The target is Maintenance of carboxysome distribution protein A from Halothiobacillus neapolitanus.

Target sequence: MASNKAFTLAVANLKGGCGKTTISTNISAGLTQRGRVGLVDADPQGALKHWVDWGSKEADAQVPVLYSDHTDPVQNLKLAQPNHDFVVVDCPPSLDMAITCQLMIECDFILIPVLPSPLDLWASTQTIEMIESARKTNPKLKAALVLNQTEPRSAMTRAMQTTIERLGVPVLTTSVRRRAVYRNAVVEGVSVFQLGARGRSAADEINQILNEVIPS

Starting minibinder sequence: SDIDAAIAVLEKILGHIKAAGQTKLAAQLAKTIEDLKKLKAKFAGVDTDFSEEFMEAFMNLMIDFGEPMHKSGSEKVRRAHRDFIKEHQ

Modelled complex:
Amino acid sequence: MASNKAFTLAVANLKGGCGKTTISTNISAGLTQRGRVGLVDADPQGALKHWVDWGSKEADAQVPVLYSDHTDPVQNLKLAQPNHDFVVVDCPPSLDMAITCQLMIECDFILIPVLPSPLDLWASTQTIEMIESARKTNPKLKAALVLNQTEPRSAMTRAMQTTIERLGVPVLTTSVRRRAVYRNAVVEGVSVFQLGARGRSAADEINQILNEVIPS
Amino acid sequence: SDIDAAIAVLEKILGHIKAAGQTKLAAQLAKTIEDLKKLKAKFAGVDTDFSEEFMEAFMNLMIDFGEPMHKSGSEKVRRAHRDFIKEHQ
């Protein structure tokens, strides 16, 4: 029997500083073009509720609905799933491993942001191990790495793209480039989709990532 | 540098693996550390930020070690690995 709950995507890495919240915010905004979106901030002490404005005042505009009111992120996820077409979970590195696994069991896809460095790649193998554990309960769970803060002509970015199969989890073809506009959107409390022409190149690459992640 | 940081992290983990009596894993890690030191020496004087050869070799050495750590039968060793990764974030 087919499930009626939302397509659920978690953005997770057990290593901090990988740009997870920037990616989850912009992925959520991009998904509003495809349906109703819930965004779960899984860090009970996270600041996402204090800086994301979404910015739209149009009566017909569709913006993500933020779920951060409960200290139990699994409860927030279960509240969001019946009310949306898509749910994005922003999963912090500090979250209890048992709770992180519970969230992964409820997901369809885990997106793993990784900075383009061998040490950071190695640190993300811990996240891949947790995903493999969650797959014992949720065998449909898919996952992929996304390179974040890439530079054009980076030797590490190209090396990762040529050797991706060794990780046991694919690497998306599209990367998130290092761009000032991602930082500017955070400061303004919006996504790159709300910055007009200045955000277009960033919004395009987020849409390309969504095309790789969301089933046709 | 990233390779110096990696060597330092792995040397601390090696100490924990030896203390836990995991002799086979310790030998594997010692080999990885030696290979990282050889890689660093091979590329001495090269701008490694622009060397695909260096980055591929470095990445492959780190991945090769990661698999034995994850497949270890000892939870104490796997926990030590996770704790050192978190400590050096």
């Amino acid at each position: 029997m087919a499930s009626n709950k939302a397509f659920t995507l978690a953005v997770a890495n057990l290593k901090g500083g990988c740009g997870k919240t920037t990616i989850s915010t912009n992925i959520s905004a991009g998904l509003t073009q495809r349906g109703r979106v819930g965004l779960v901030d899984a860090d009970p002490q996270g600041a996402l509720k204090h800086w994301v404005d979404w910015g739209s005042k149009e009566a017909d505009a569709q913006v993500p609905v933020l779920y951060s009111d409960h200290t139990d992120p699994v409860q927030n996820l279960k509240l969001a799933q019946p009310n949306h077409d898509f749910v994005v979970v922003d999963c912090p590195p500090s979250l209890d491993m048992a709770i992180t696994c519970q969230l992964m069991i409820e997901c369809d896809f885990i997106l793993i942001p990784v900075l383009p460095s061998p040490l950071d790649l190695w640190a993300s193998t811990q996240t891949i191990e947790m995903i493999e554990s969650a797959r014992k309960t949720n065998p449909k769970l898919k996952a992929a790495l996304v390179l974040n803060q890439t530079e054009p002509r980076s030797a590490m970015t190209r090396a990762m793209q040529t050797t991706i199969e060794r990780l046991g989890v694919p690497v998306l073809t599209t990367s998130v480039r290092r761009r000032a506009v991602y930082r500017n959107a955070v400061v303004e409390g919006v996504s790159v989709f709300q910055l007009g022409a200045r955000g277009r190149s960033a919004a395009d690459e987020i849409n390309q990532i969504l095309n790789e992640v969301i089933p046709s | 540098s990233d390779i110096d940081a990696a060597i330092a992290v792995l040397e601390k983990i090696l100490g924990h693996i030896k203390a836990a009596g995991q002799t086979k894993l310790a030998a594997q890690l010692a080999k990885t550390i030696e290979d990282l030191k050889k890689l660093k020496a091979k590329f001495a004087g090269v701008d490694t930020d622009f060397s695909e050869e260096f980055m591929e070799a470095f990445m492959n050495l780190m991945i090769d070690f990661g698999e034995p750590m994850h497949k270890s039968g000892s939870e104490k060793v796997r926990r030590a690995h996770r704790d050192f990764i978190k400590e050096h974030q």

All structures and binding changes here are computational predictions, and none has been confirmed by measurement.

## Variant 1: E52L/M55L/I85V

In the starting binder, E52 forms a salt bridge with target R158 and touches A155. Binder M55, also on helix 3, rests against target P118, A155 and M156, while I85 on helix 4 meets target W122 and A123. The variant is thought to leave the binder far less able to bind.

No reliable bound arrangement emerges, so contacts cannot show which replacement is responsible. The start remains the parent sequence, the best design so far and the basis for the next variant.

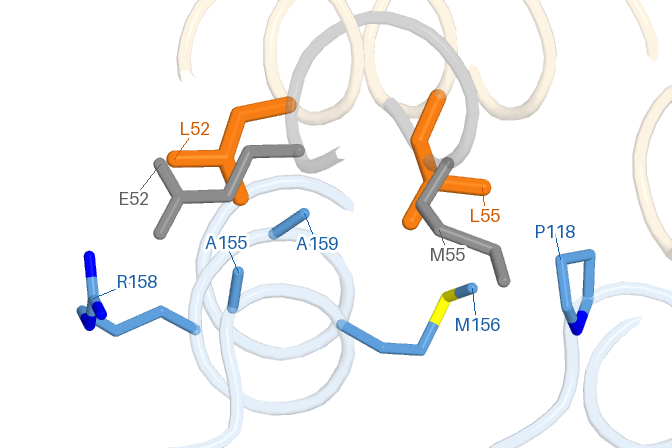
E52L and M55L near target P118, A155, M156 and R158, with old side chains gray, new ones orange and target residues blue. These views use one predicted model apiece and draw its polar contacts as dashes; the text counts only contacts that most of the models share.

## Variant 2: D2L/E56V/R82L

Binder D2 grazes target S117, E56 hydrogen-bonds to target T162, and R82 lies against target M97 and Q126. One would expect this variant to bind far more tightly than the parent sequence.

V56 now fits against target A159, T162 and T163, L82 keeps the Q126 contact, and L2 brushes target L119. Valine plausibly suits the methyl groups of that alanine and threonine patch, although the credit cannot be divided here. All three replacements carry forward.

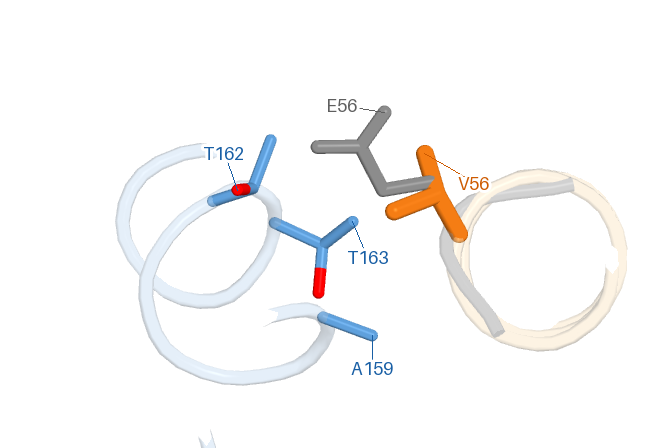
E56V beside target A159, T162 and T163.

## Variant 3: N60D/M69Q/L82I

Binder N60 hydrogen-bonds to target R166, M69 touches target W122, and L82 meets target Q126. The predicted outcome, relative to the parent sequence, is a large loss.

The binder cannot be placed with confidence. A more polar side chain beside W122 may contribute, but that is a guess, and none of the replacements is kept.

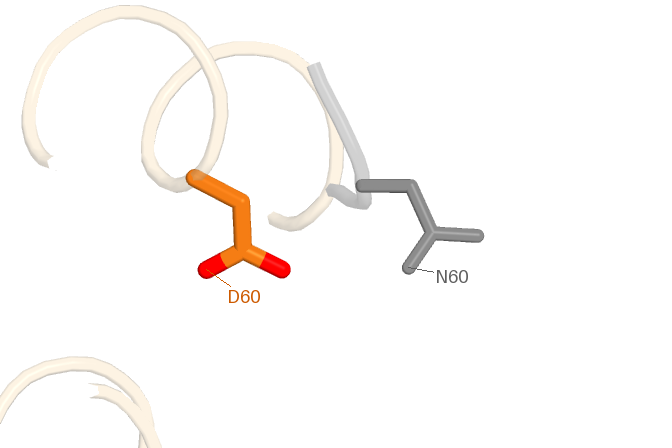
N60D, with the old binder laid onto the new pose and no target residue close enough to draw.

## Variant 4: M69Q/H81W

Binder M69 and H81 both touch target W122, and H81 also hydrogen-bonds to target Q126. In this variant, recognition of the target is predicted to be far poorer.

Again there is no trustworthy complex to inspect. Sharing M69Q with the previous variant makes that replacement a suspect, but the bulky tryptophan could also be responsible. The parent sequence stays.

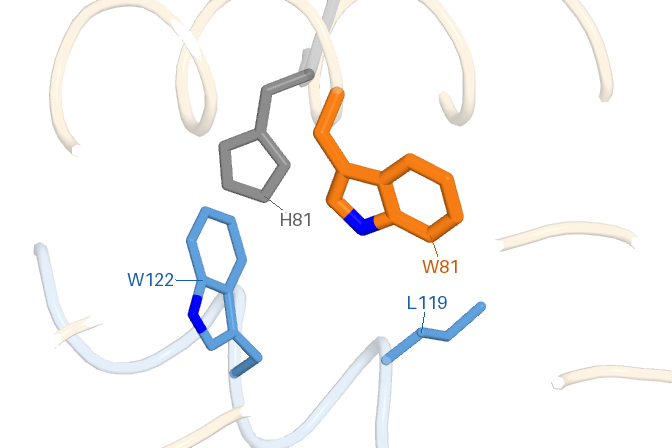
H81W near target L119 and W122, with the old binder laid onto the new pose.

## Variant 5: F65A

F65, on binder helix 3, leans against target W122. The F65A variant is predicted to leave the binder better able to bind.

A65 hardly reaches W122, and binder I13 loses its contact with that ring, so the contacts do not explain the gain. Perhaps phenylalanine crowds the space around the tryptophan, or alanine favors the helix. F65A joins the parent sequence.

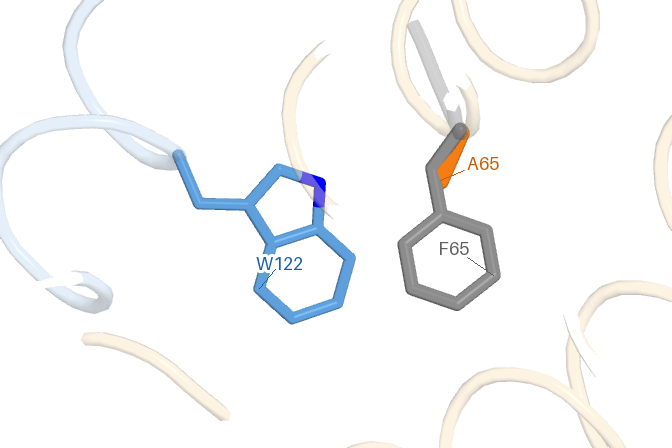
F65A beside target W122.

## Variant 6: V56Q

Binder V56 sits against target A159, T162 and T163. One would expect V56Q to bind more weakly than the parent sequence.

Glutamine hydrogen-bonds to T162 and touches T163 but gives up A159. The original glutamate made a hydrogen bond to T162 too, which suggests that this patch prefers compact nonpolar coverage to a long, flexible polar partner. Valine stays.

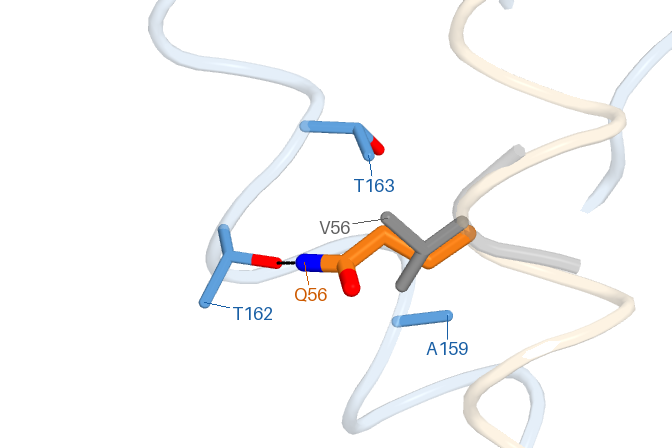
V56Q beside target A159, T162 and T163.

## Variant 7: I63Y

I63, on binder helix 3, nestles among target L121, T163 and R166. The computed outcome for I63Y is a large loss against the parent sequence.

Tyrosine reaches target T125, R166 and L167 and hydrogen-bonds to the R166 backbone, but leaves L121 and T163. Binder M55 also loses target P118, and I85 loses target A123. The ring probably fits poorly and shifts the wider interface, so I63 is retained.

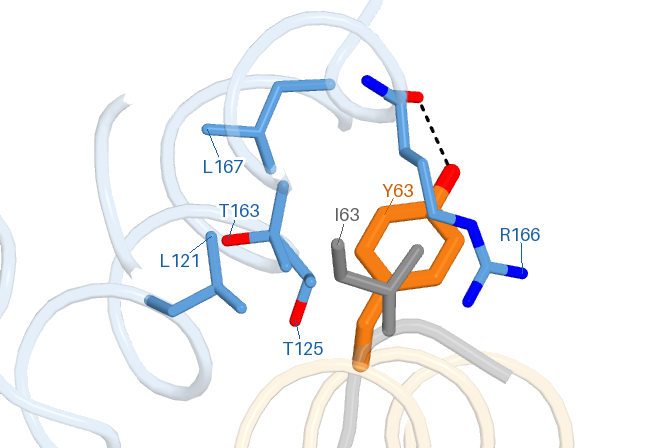
I63Y among target L121, T125, T163, R166 and L167.

## Variant 8: N60S/R79Q

Binder N60 hydrogen-bonds to target R166, whereas R79 on helix 4 has no lasting target contact. Modelled recognition of the target is poorer in this variant.

S60 preserves the hydrogen bonding and Q79 still has no steady partner, so the local contacts offer little explanation. Elsewhere, binder M55, I63 and I85 lose target P118, T163 and L119, respectively, hinting at a change in seating. Neither replacement is kept.

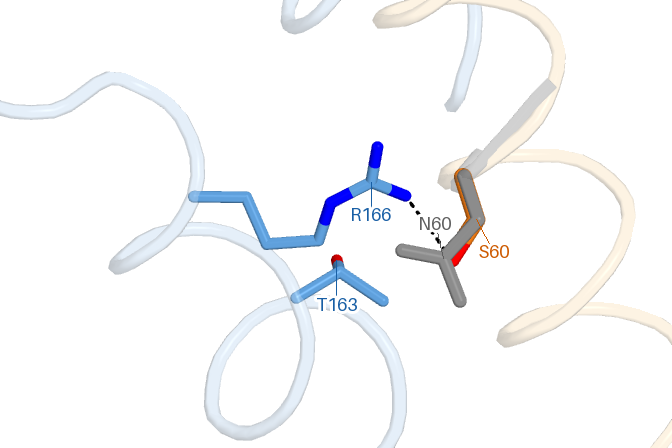
N60S near target T163 and R166.

## Variant 9: A6V/M55L

A6, on binder helix 1, makes no consistent target contact, and M55 touches target P118 and M156. This variant is thought to be slightly better at binding than the parent sequence.

V6 reaches target W122, while L55 keeps M156 and trades P118 for target A155. Binder M62 and I85 also gain contacts with W122. Fuller enclosure of the tryptophan may explain the small gain, though neither replacement is isolated. Both carry forward.

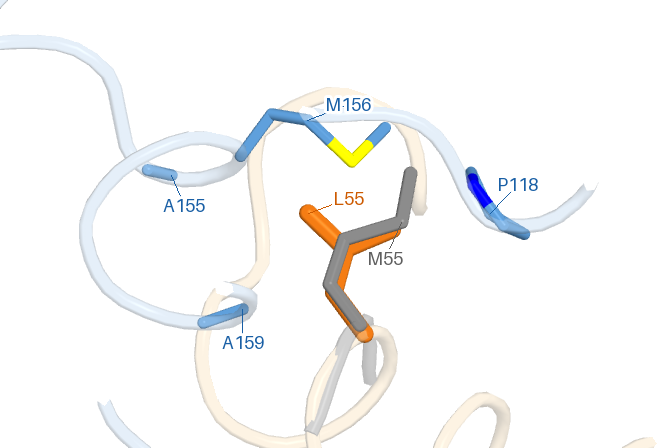
M55L near target P118, A155, M156 and A159.

## Variant 10: I63H

Binder I63 now contacts target L121, T163, R166 and L167. One would expect I63H to bind more weakly than the parent sequence.

Histidine retains only L167, and binder N60 loses its hydrogen bonds to R166. A new salt bridge from binder R78 to target D96 apparently does not compensate. Together with tyrosine, this suggests that flat, polar rings suit the site less well than a branched aliphatic chain. Isoleucine stays.

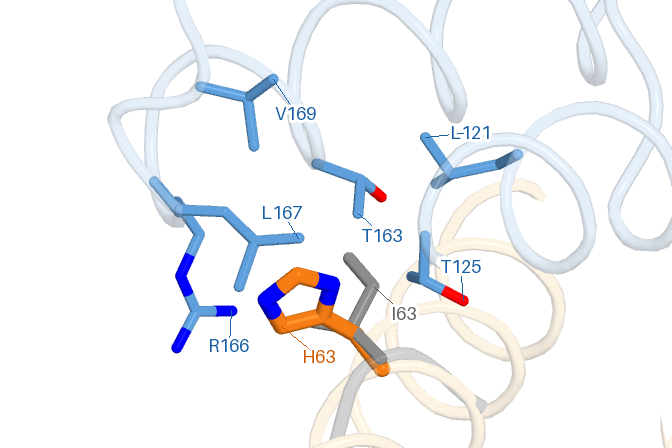
I63H among target L121, T163, R166 and L167.

## Variant 11: N60S/H81W

Binder N60 hydrogen-bonds to target R166, while H81 touches target W122 and hydrogen-bonds to Q126. Compared with the parent sequence, the predicted result is a large loss.

S60 still bonds to R166. W81 spreads across target W122, T125, Q126 and E129 without the hydrogen bond, and binder I63 loses target L121. Both variants containing W81 fare very badly, so excess bulk is plausible, but N60S has also appeared in a weaker variant. Neither is adopted.

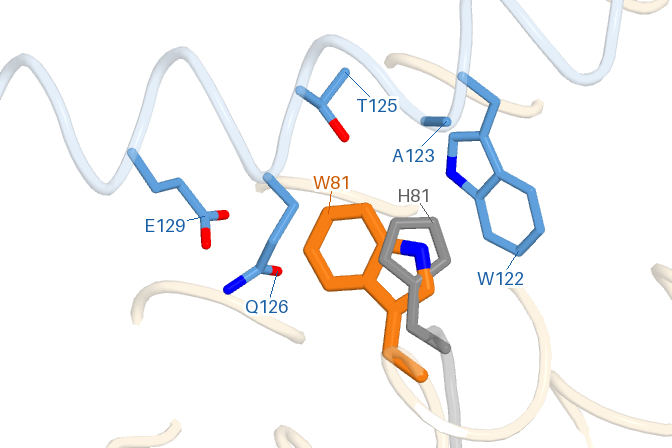
H81W near target W122, T125, Q126 and E129.

## Variant 12: L55Y/H81I/I85L

Binder L55 touches target A155 and M156, H81 meets target W122 and Q126, and I85 contacts target K15, W122 and A123. Recognition is predicted to be poorer in this variant.

Y55 adds target P118, but I81 keeps only Q126 and L85 only A123. Binder V6 loses W122 as well. Uncovering that tryptophan is a likely cost, although no single replacement can be blamed. The parent sequence is unchanged.

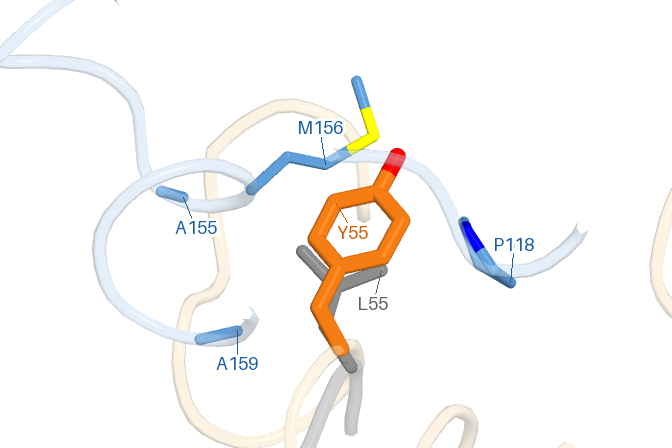
L55Y near target P118, A155, M156 and A159.

## Variant 13: M59L/S74D/R78Y

Binder M59 lies among target P118, L121, A159, M160 and T163. S74, in a binder loop, has no steady partner, and R78 only skims target L95, M97 and Q126. The variant is thought to leave the binder slightly less able to bind.

L59 keeps the same neighbors, D74 stays unengaged, and Y78 hydrogen-bonds to the L95 backbone while touching M97 and Q126. Binder H81 loses its hydrogen bond to Q126 and L82 its contact there, possibly offsetting those gains. None carries forward.

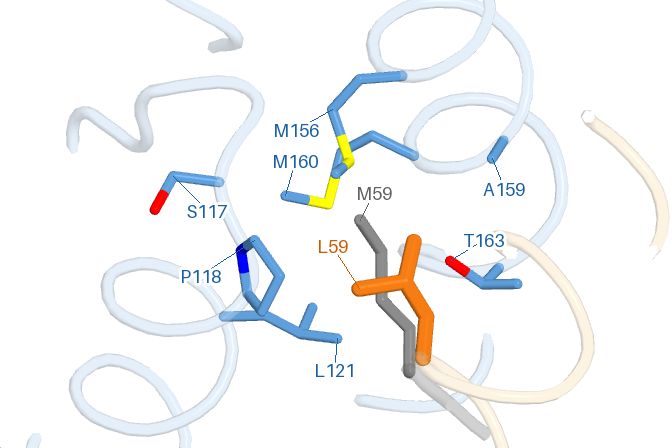
M59L among target P118, L121, A159, M160 and T163.

## Variant 14: E52Q/H81F

Binder E52 forms a salt bridge with target R158 and touches A159, and H81 engages target W122 and Q126. One would expect this variant to bind about as tightly as the parent sequence.

Q52 substitutes a hydrogen bond for the salt bridge, and F81 contacts W122 and Q126 without hydrogen bonding. Unless opposing effects cancel, neither the charge at 52 nor the polarity at 81 seems essential. The parent sequence stays.

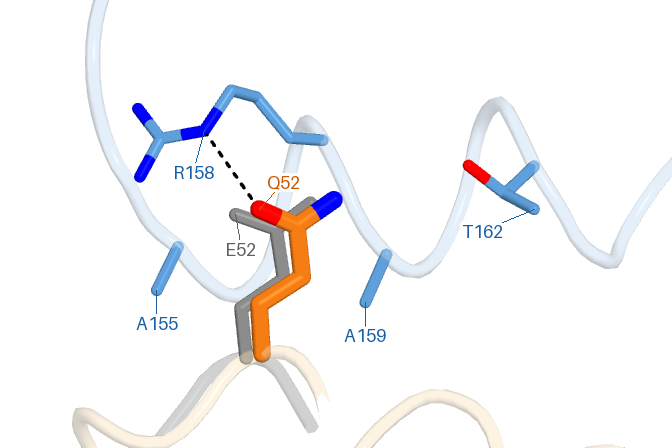
E52Q near target A155, R158, A159 and T162.

## Variant 15: M62V

M62, on binder helix 3, touches target P118 and W122 and makes a backbone hydrogen bond to W122. The computed outcome against the parent sequence is a wash.

Valine retains only the nonpolar contact with W122, which may be all this position needs. Meanwhile, binder H70 switches its hydrogen bond from target T125 to E129. M62 is kept.

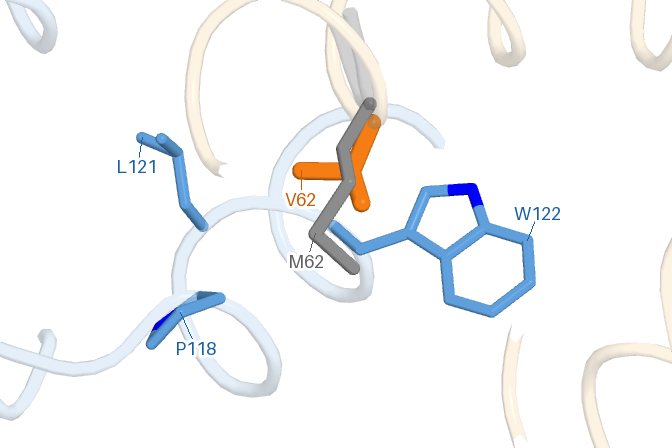
M62V near target P118, L121 and W122.

## Variant 16: H81F/L82N

Binder H81 contacts target W122 and Q126, and L82 touches target L14, L95 and Q126. Predicted recognition is intact, about level with the parent sequence.

F81 rests against target W122, A123 and Q126, while N82 hydrogen-bonds to Q126, perhaps replacing the bond that histidine supplied. Position 82 therefore appears able to accept a polar residue in this setting. Neither replacement is adopted.

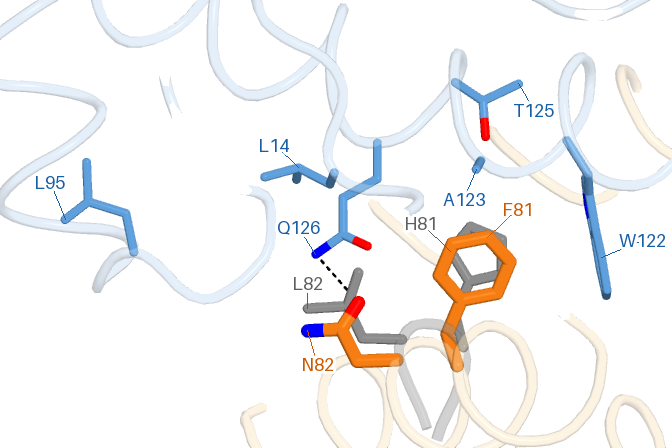
H81F and L82N near target L14, L95, W122, A123 and Q126.

## The best design and what the target favors

The best design is variant 9, which carries D2L/A6V/M55L/E56V/F65A/R82L and is predicted to bind far better than the start.

Final sequence: SLIDAVIAVLEKILGHIKAAGQTKLAAQLAKTIEDLKKLKAKFAGVDTDFSEEFLVAFMNLMIDAGEPMHKSGSEKVRRAHLDFIKEHQ

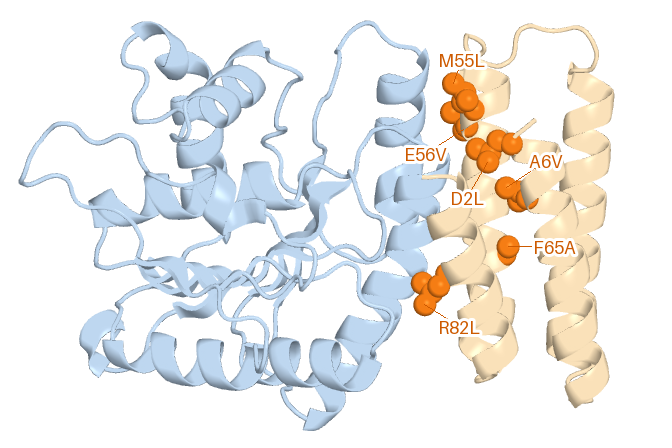
The whole final complex, with the target pale blue, the binder pale orange and side chains that differ from the start as orange spheres.

The predictions favor a largely nonpolar enclosure for target W122, supplied here by binder V6, V9, L10, M62, M69, H81, F84 and I85. More bulk does not always help: alanine beats phenylalanine at 65, and valine suffices at 62. Histidine or phenylalanine suits 81, and asparagine can stand in for L82 alongside F81.

Along the target helix from A155 to L167, they favor hydrophobic side chains at binder 55, 56, 59 and 63, with the clearest evidence for V56 and I63. Polar contacts border this strip: binder E52 pairs with target R158, where glutamine appears tolerated, N60 and D64 engage target R166, and H70 bonds to target T125.

The predictions argue against a long polar side chain at 56 and against tyrosine or histidine at 63. Less certainly, because they occur only in combinations, they also disfavor tryptophan at 81, glutamine at 69 and replacement of N60.